Substitutions in a minibinder against E. coli dihydroneopterin triphosphate diphosphatase

The site posed a problem of mixed chemistry: a binder had to cover nonpolar side chains and satisfy loop backbone groups while lying among charged residues, most of them acidic. The target was Escherichia coli dihydroneopterin triphosphate diphosphatase, and the binder was a helical design of 73 residues. Every structure and every effect on binding described here was predicted by computation, and none was measured.

Target sequence: MKDKVYKRPVSILVVIYAQDTKRVLMLQRRDDPDFWQSVTGSVEEGETAPQAAMREVKEEVTIDVVAEQLTLIDCQRTVEFEIFSHLRHRYAPGVTRNTESWFCLALPHERQIVFTEHLAYKWLDAPAAAALTKSWSNRQAIEQFVINAA

Starting binder: NIYDRKFPTVREKWLFIMNEEMKTLDFSKKEKKEVRKEFKKFSKKYPPTEAAEEKFFAFLNKIFGKIKEERKQ

The two are predicted to dock like this:
Amino acid sequence: MKDKVYKRPVSILVVIYAQDTKRVLMLQRRDDPDFWQSVTGSVEEGETAPQAAMREVKEEVTIDVVAEQLTLIDCQRTVEFEIFSHLRHRYAPGVTRNTESWFCLALPHERQIVFTEHLAYKWLDAPAAAALTKSWSNRQAIEQFVINAA
Amino acid sequence: NIYDRKFPTVREKWLFIMNEEMKTLDFSKKEKKEVRKEFKKFSKKYPPTEAAEEKFFAFLNKIFGKIKEERKQ
Repeated sequence: MKDKVYKRPVSILVVIYAQDTKRVLMLQRRDDPDFWQSVTGSVEEGETAPQAAMREVKEEVTIDVVAEQLTLIDCQRTVEFEIFSHLRHRYAPGVTRNTESWFCLALPHERQIVFTEHLAYKWLDAPAAAALTKSWSNRQAIEQFVINAA
Repeated sequence: NIYDRKFPTVREKWLFIMNEEMKTLDFSKKEKKEVRKEFKKFSKKYPPTEAAEEKFFAFLNKIFGKIKEERKQ
């Protein structure tokens, strides 16, 4: 019997936006095409949440934060949420909740995105991005750290 | 910023972008060979022009997604 590799229920969220337009990058999930989101991913064993955030941005949207001299902002916010039932198969039996740490990444401008795990992307004004996602945590992060950032 | 560079031709721009993105994702020699093989086919159908640039990024997203999925196997 082969061991199944499950997602860890400890994750990060990176809200990516363009500094000049304030528009937010939203990515269409391959496993749920109605689900648009910011960059997300599990924190792997032996890595910190900031390390996971930098790795996921690099892997999913091909942005090397260090090489491009960008600043990944730790929003210093962690939330817990119920994993959608149709996505629970990605996690070990009995796992129903995920703990998510928030980050923001401002790009100077909107750009073409080279993505690896999604179907499509959009640059959307922040209220539209917040309304589009199924994820209450993604919506709150956009609202608090892009719309109401002050 | 690689997107701010000026290139003599659109083809040189596309090759530069493609190679830098493969480097960023740490593609293996085999994976780079696969991308270059598919780019040869793509560029024959869509010659490098500014008008075709959106199709070029769609091509990159498709082949990079395929390679990422293959890594999970």

In the starting model, Glu21, Thr24 and Leu25 of binder helix 1 gathered around target Thr62. Helix 3 laid Phe57, Leu60, Asn61, Phe64 and Lys68 along the target loop from Gln112 to Glu117, and binder Tyr3 rested against target Arg111. Each mutant was built on the best binder so far, called the reference, and compared with it.

1. Given Glu20Tyr, the mutant was expected to far surpass the starting binder in binding the target. Glu20, on helix 1, had no stable partner, whereas the tyrosine grazed target Asp64, Ala67 and Glu68. Binder Ile2 also settled against target Glu68, while binder Glu21 lost its packing. Removing a negative charge beside two target carboxylates plausibly helped, as the ring's own contacts were slight. This mutant became the reference.

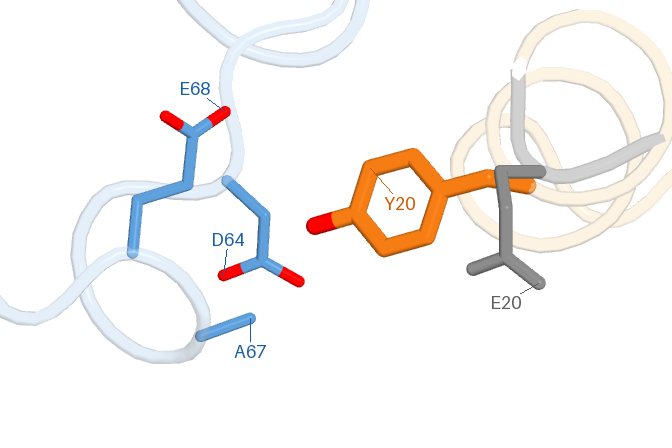
Glu20Tyr with target Asp64, Ala67 and Glu68, showing the old side chain in gray, the new one in orange and target residues in blue. In every panel, a dashed line is a polar contact in that particular model; the description keeps to bonds found in a majority of the models.

2. It seemed that Asn1Val/Glu21Ser/Thr24Tyr left predicted affinity much lower. In the reference, Asn1 had brushed target Arg111, Glu21 had hydrogen-bonded to target Thr62, and Thr24 had lain against target Lys58 and Thr62. The mutant could not be placed reliably. A shorter side chain at 21 and a bulkier one at 24 may have spoiled the fit of helix 1, but the effects were not separated.

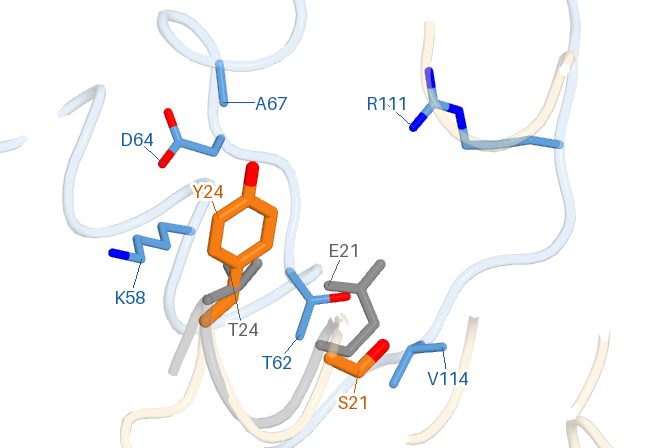
Thr24Tyr and Glu21Ser with target Lys58, Thr62, Asp64, Ala67, Arg111 and Val114.

3. With Tyr3Leu/Lys13Arg/Ala58Ser, the binder was predicted to grip the target far worse. Tyr3, in the N-terminal loop, had skimmed target Arg111, Gln112 and Val114. Leucine skimmed target Glu68 and Arg111, and binder Tyr20 displaced Ile2 as the packing partner of that glutamate. Positions 13 and 58 made no lasting contact before or after, which suggested, without proving, that the loop change was responsible.

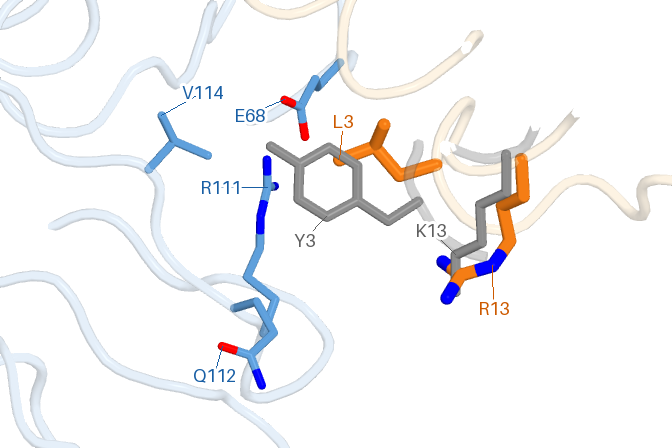
Tyr3Leu and Lys13Arg with target Glu68, Arg111, Gln112 and Val114.

4. Against the target, the modelled Phe64Leu form performed far worse than the reference. The phenylalanine on helix 3 had rested on target Val114, which the leucine hardly reached. Looser nonpolar packing was a likely cause, and new hydrogen bonds from binder Tyr20 to target Asp64 and Glu68 did not compensate.

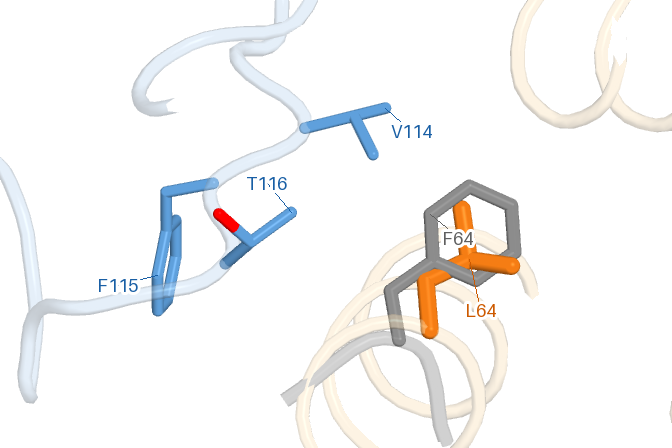
Phe64Leu with target Val114, Phe115 and Thr116.

5. The prediction for Ile2Asn placed it far below the reference. Ile2 had lain against target Glu68, while asparagine found no consistent partner. A glutamate offers methylene groups as well as a charge, and the nonpolar isoleucine probably fitted these better than a small amide did.

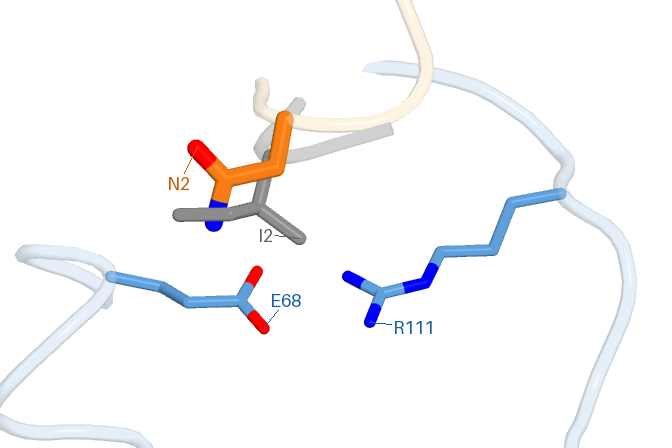
Ile2Asn with target Glu68 and Arg111.

6. In the Tyr20Arg mutant, predicted recognition of the target was much poorer. Arginine replaced the ring's light contacts with a salt bridge to target Glu68, but it also brought positive charge close to target Arg111, and binder Ile2 lost its hold on the glutamate. Repulsion and lost packing may together have outweighed the new ion pair.

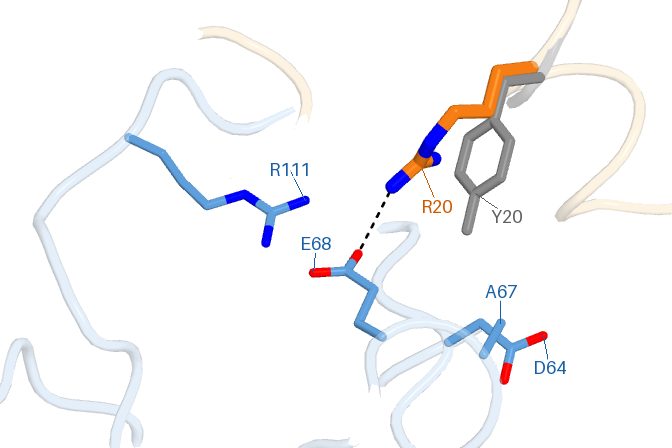
Tyr20Arg with target Asp64, Ala67, Glu68 and Arg111.

7. Given Phe57Ile/Asn61Val/Lys68His, the mutant was expected to fall far short of the reference. Phe57 had covered target Gln112 and Val114, and Asn61 had hydrogen-bonded to the backbone of target Ile113 and Phe115. Lys68 had made a hydrogen bond to target Thr116 and a salt bridge to target Glu117. With all three helix 3 residues changed, no dependable binding arrangement emerged, and no single substitution could be blamed.

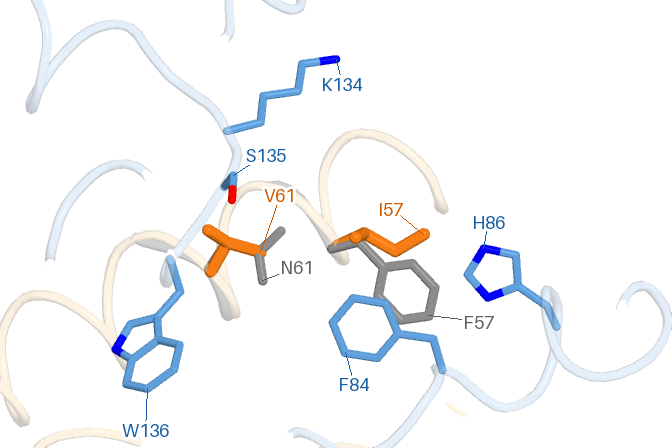
Asn61Val and Phe57Ile, with the reference superposed on the mutant's pose, beside target Phe84, His86, Lys134, Ser135 and Trp136.

8. It appeared that Ile2Leu left computed affinity much lower. Leucine only grazed target Glu68, where isoleucine had sat closely, and binder Leu60 came away from target Val114. Since both an isomer and the polar asparagine fared badly, position 2 seemed to depend on the shape of isoleucine, beyond its hydrophobicity.

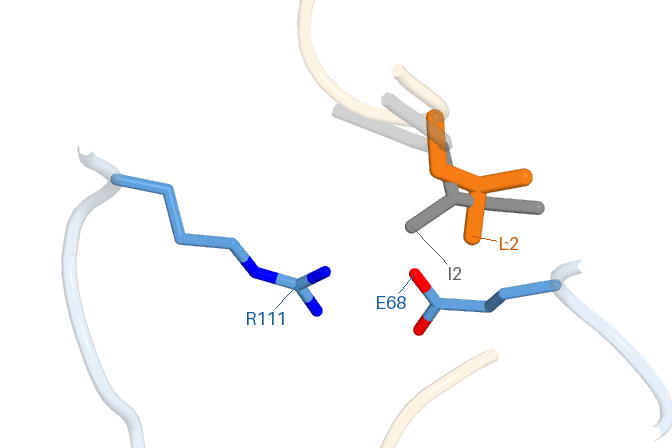
Ile2Leu with target Glu68 and Arg111.

9. With Asn1Trp/Asn61Leu/Lys68Tyr, the modelled grip on the target was far worse. The binder's position became uncertain, so new contacts could not be read. Leucine could not reproduce the hydrogen bonds from Asn61 to the target backbone, nor tyrosine the salt bridge to target Glu117. Either loss, or the bulky N-terminal tryptophan, might have contributed.

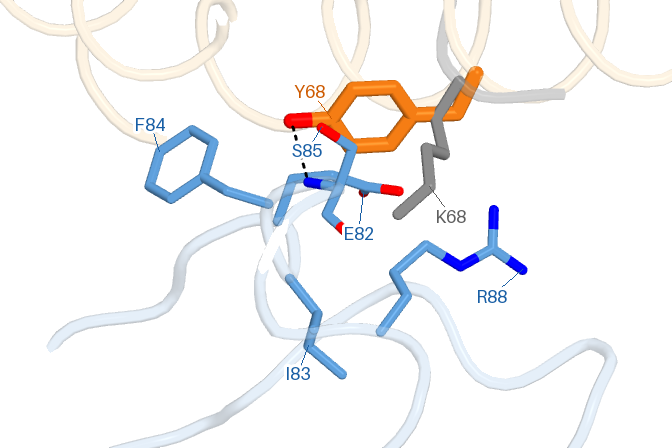
Lys68Tyr, with the reference superposed on the mutant's pose, beside target Glu82, Ile83, Phe84, Ser85 and Arg88.

10. The form carrying Lys68Tyr alone was predicted to perform far worse than the reference. This substitution was enough to leave the binder without a trustworthy placement. Lysine had lain along target Thr116 and Glu117 and bonded to both, so its flexible chain and positive tip probably anchored this end of helix 3 as a neutral ring could not.

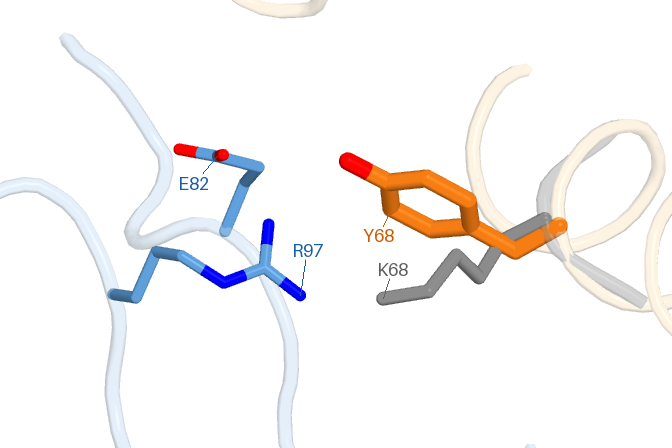
Lys68Tyr, with the reference overlaid on the mutant's pose, beside target Glu82 and Arg97.

11. Computation placed Phe64Val about level with the reference. Valine preserved the packing against target Val114 that leucine had loosened, and binder Asn1, Tyr3 and Tyr20 picked up contacts. An aromatic ring thus seemed dispensable at position 64 if that packing survived, although size alone did not explain why valine kept it. The reference retained Phe64.

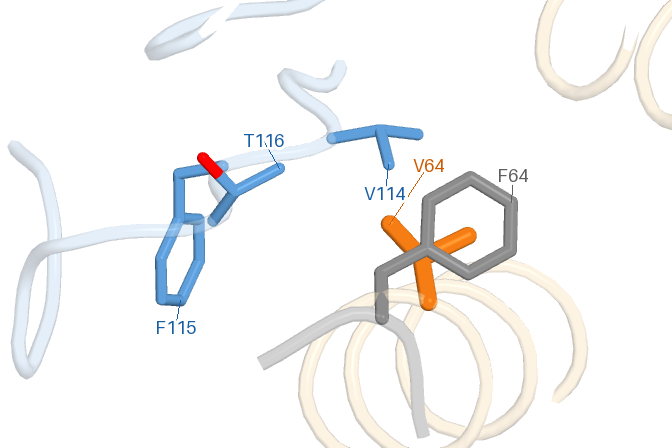
Phe64Val with target Val114, Phe115 and Thr116.

12. In the Tyr3Glu/Phe57Thr/Lys68Phe mutant, modelled recognition was much poorer. No convincing complex formed. The substitutions removed the ring near target Arg111, the ring over target Gln112 and Val114, and the charge paired with target Glu117. By analogy with mutant 10, losing Lys68 might have sufficed, so little could be concluded about the other two positions.

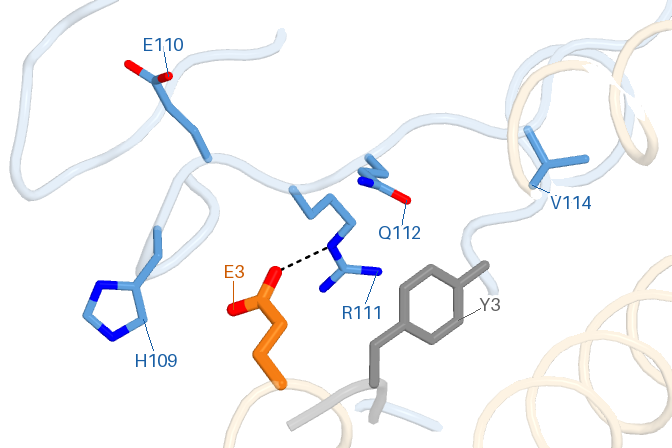
Tyr3Glu with target His109, Glu110, Arg111, Gln112 and Val114.

13. Given Gly65Ala, binding was expected to fall well short of the reference. Gly65, on helix 3, had only just reached target Thr116, and the added methyl group pressed against it. Binder Lys68 gained a hydrogen bond to the backbone of target Glu59, while binder Ile2 left target Glu68. Even this small addition may have shifted how the whole binder sat.

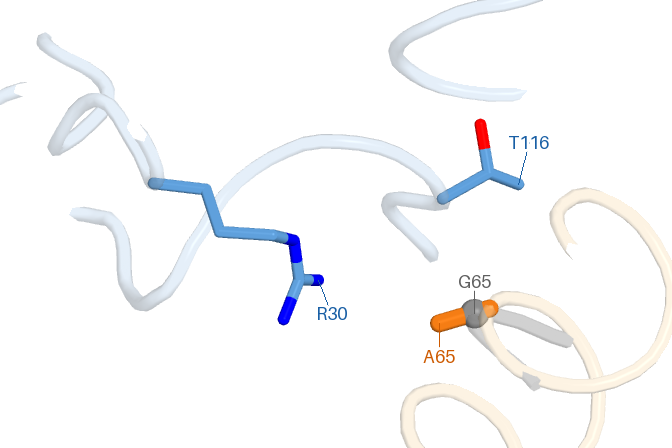
Gly65Ala with target Arg30 and Thr116.

14. It seemed that Glu21Asn left predicted affinity higher. The helix 1 glutamate had hydrogen-bonded to target Thr62, whereas the shorter, neutral asparagine nestled against target Thr62 and Val114. Binder Tyr20 gained a hydrogen bond to target Glu68, though binder Leu60 lost its packing on target Val114. An amide is generally easier to shield from water than a carboxylate, which may have suited this partly nonpolar spot. The mutant became the reference.

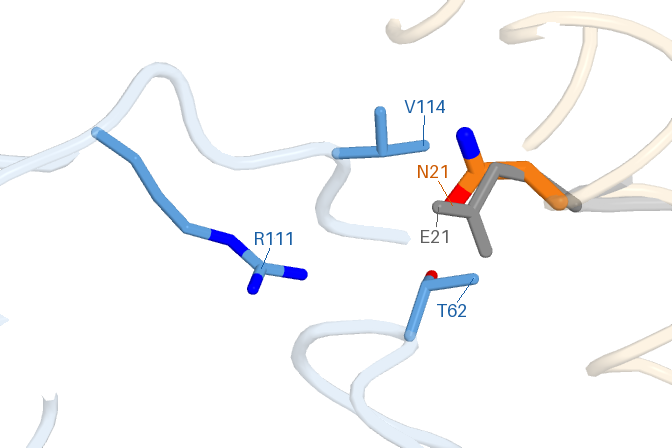
Glu21Asn with target Thr62, Arg111 and Val114.

15. With Thr24His/Phe57Val/Phe64Tyr, the binder was computed to hold the target far less well. Its location on the target was no longer well defined. Thr24 had fitted against target Lys58 and Thr62, and both phenylalanines had met target Val114. Disturbing both contact helices at once probably cost too much packing, but the share of each substitution remained unknown.

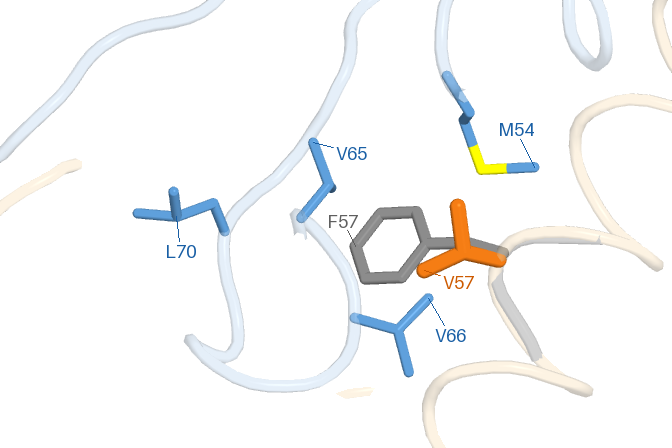
Phe57Val, with the reference superposed on the mutant's pose, beside target Met54, Val65, Val66 and Leu70.

16. Against the target, the Asn61Gln form was predicted to perform far worse than the reference. Asparagine had hydrogen-bonded to the backbone of target Ile113 and Phe115 and leaned on the latter residue. Glutamine kept the amide, yet gave no reliable complex. Backbone partners have little freedom to adjust, so one extra methylene probably put the amide out of register.

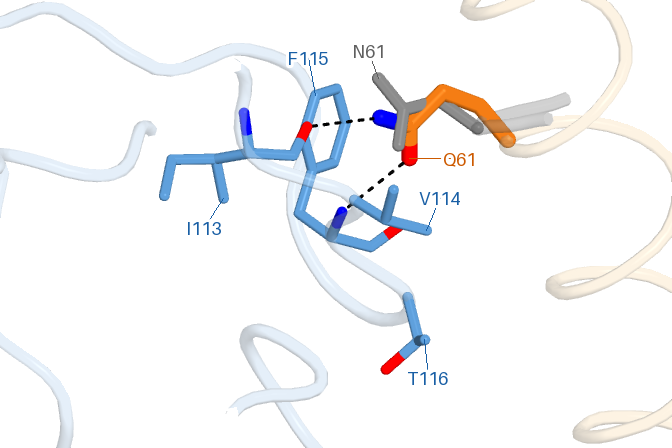
Asn61Gln with target Ile113, Val114, Phe115 and Thr116.

17. The prediction for Asn1Ser/Glu54Lys/Phe59Met placed it above the reference. Ser1 kept a glancing contact with target His109 and added one with target Arg111. On helix 3, Lys54 brushed target Gln112 as glutamate had, and neither residue at 59 engaged the target consistently. Binder Leu25 gained packing against target Lys58. These small changes did not clearly explain the gain, and all three substitutions passed together into the reference.

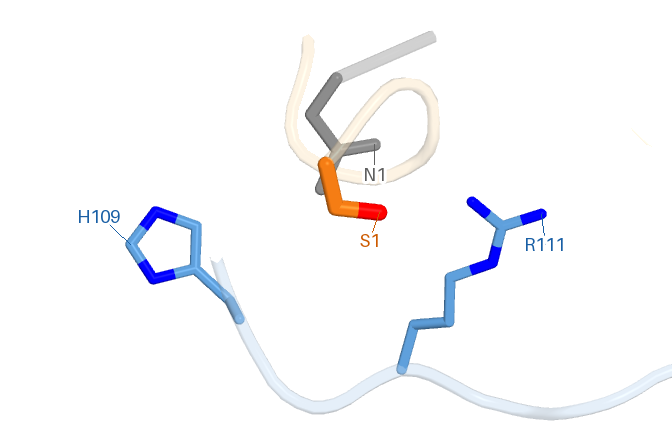
Asn1Ser with target His109 and Arg111.

18. In the Gly65Gln mutant, predicted recognition was much poorer. Where glycine had skimmed target Thr116, glutamine lay against target Phe115 and Thr116 and hydrogen-bonded to the backbone of target Phe115 and His118. However, binder Leu25 lost its packing on target Lys58, as did binder Lys68 on target Glu117. As with alanine, Lys68 bonded to the backbone of target Glu59, suggesting that a side chain at 65 won local contacts but disturbed the wider fit.

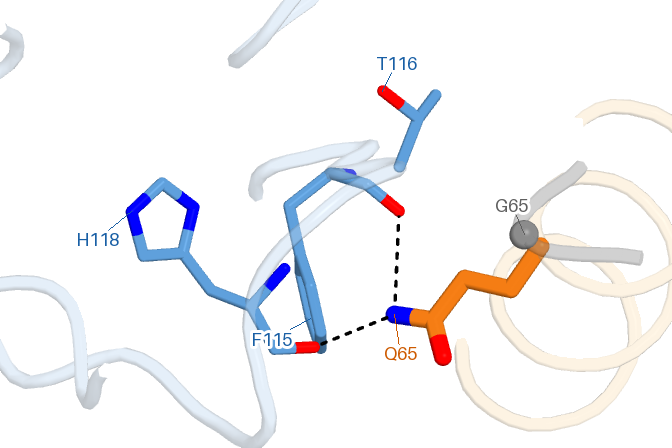
Gly65Gln with target Phe115, Thr116 and His118.

The best design overall was mutant 17, which carried Asn1Ser/Glu20Tyr/Glu21Asn/Glu54Lys/Phe59Met. It was predicted to bind far better than the starting binder, and its interface was modelled with confidence.

Final binder: SIYDRKFPTVREKWLFIMNYNMKTLDFSKKEKKEVRKEFKKFSKKYPPTEAAEKKFFAMLNKIFGKIKEERKQ

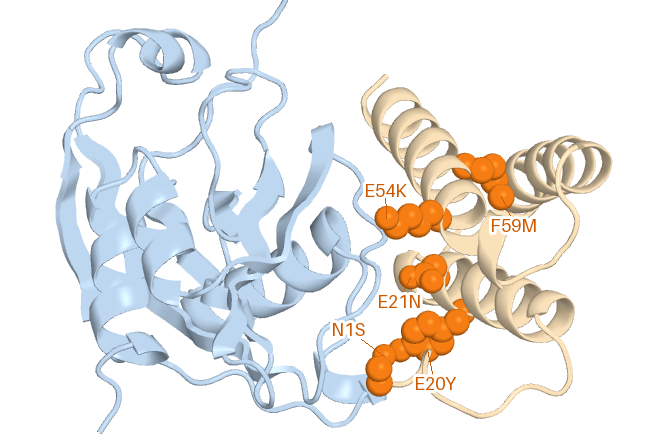
The whole final complex, with the target in pale blue, the binder in pale orange and side chains that differ from the start as orange spheres.

Along the target loop from Gln112 to Glu117, the predictions favored a precisely fitted helix 3. Binder position 61 called for the short amide of asparagine to pair with the target backbone, and position 68 for lysine to pair with target Glu117. Target Val114 was covered by nonpolar side chains: phenylalanine at 57, which was never changed alone, and phenylalanine or valine at 64. Glycine was preferred at 65, apparently because it left room beside target Thr116.

On the neighboring patch, the predictions favored neutral binder residues. These were tyrosine at 20 and isoleucine at 2 against target Glu68, and asparagine at 21, alongside Thr24 and Leu25, around target Thr62. They disfavored glutamate or arginine at 20, leucine at 2 or 64, asparagine at 2, a longer amide at 61, added bulk at 65 and an aromatic ring at 68. A new salt bridge or hydrogen bond was not enough to improve predicted binding, and several that came at the expense of existing packing accompanied large losses.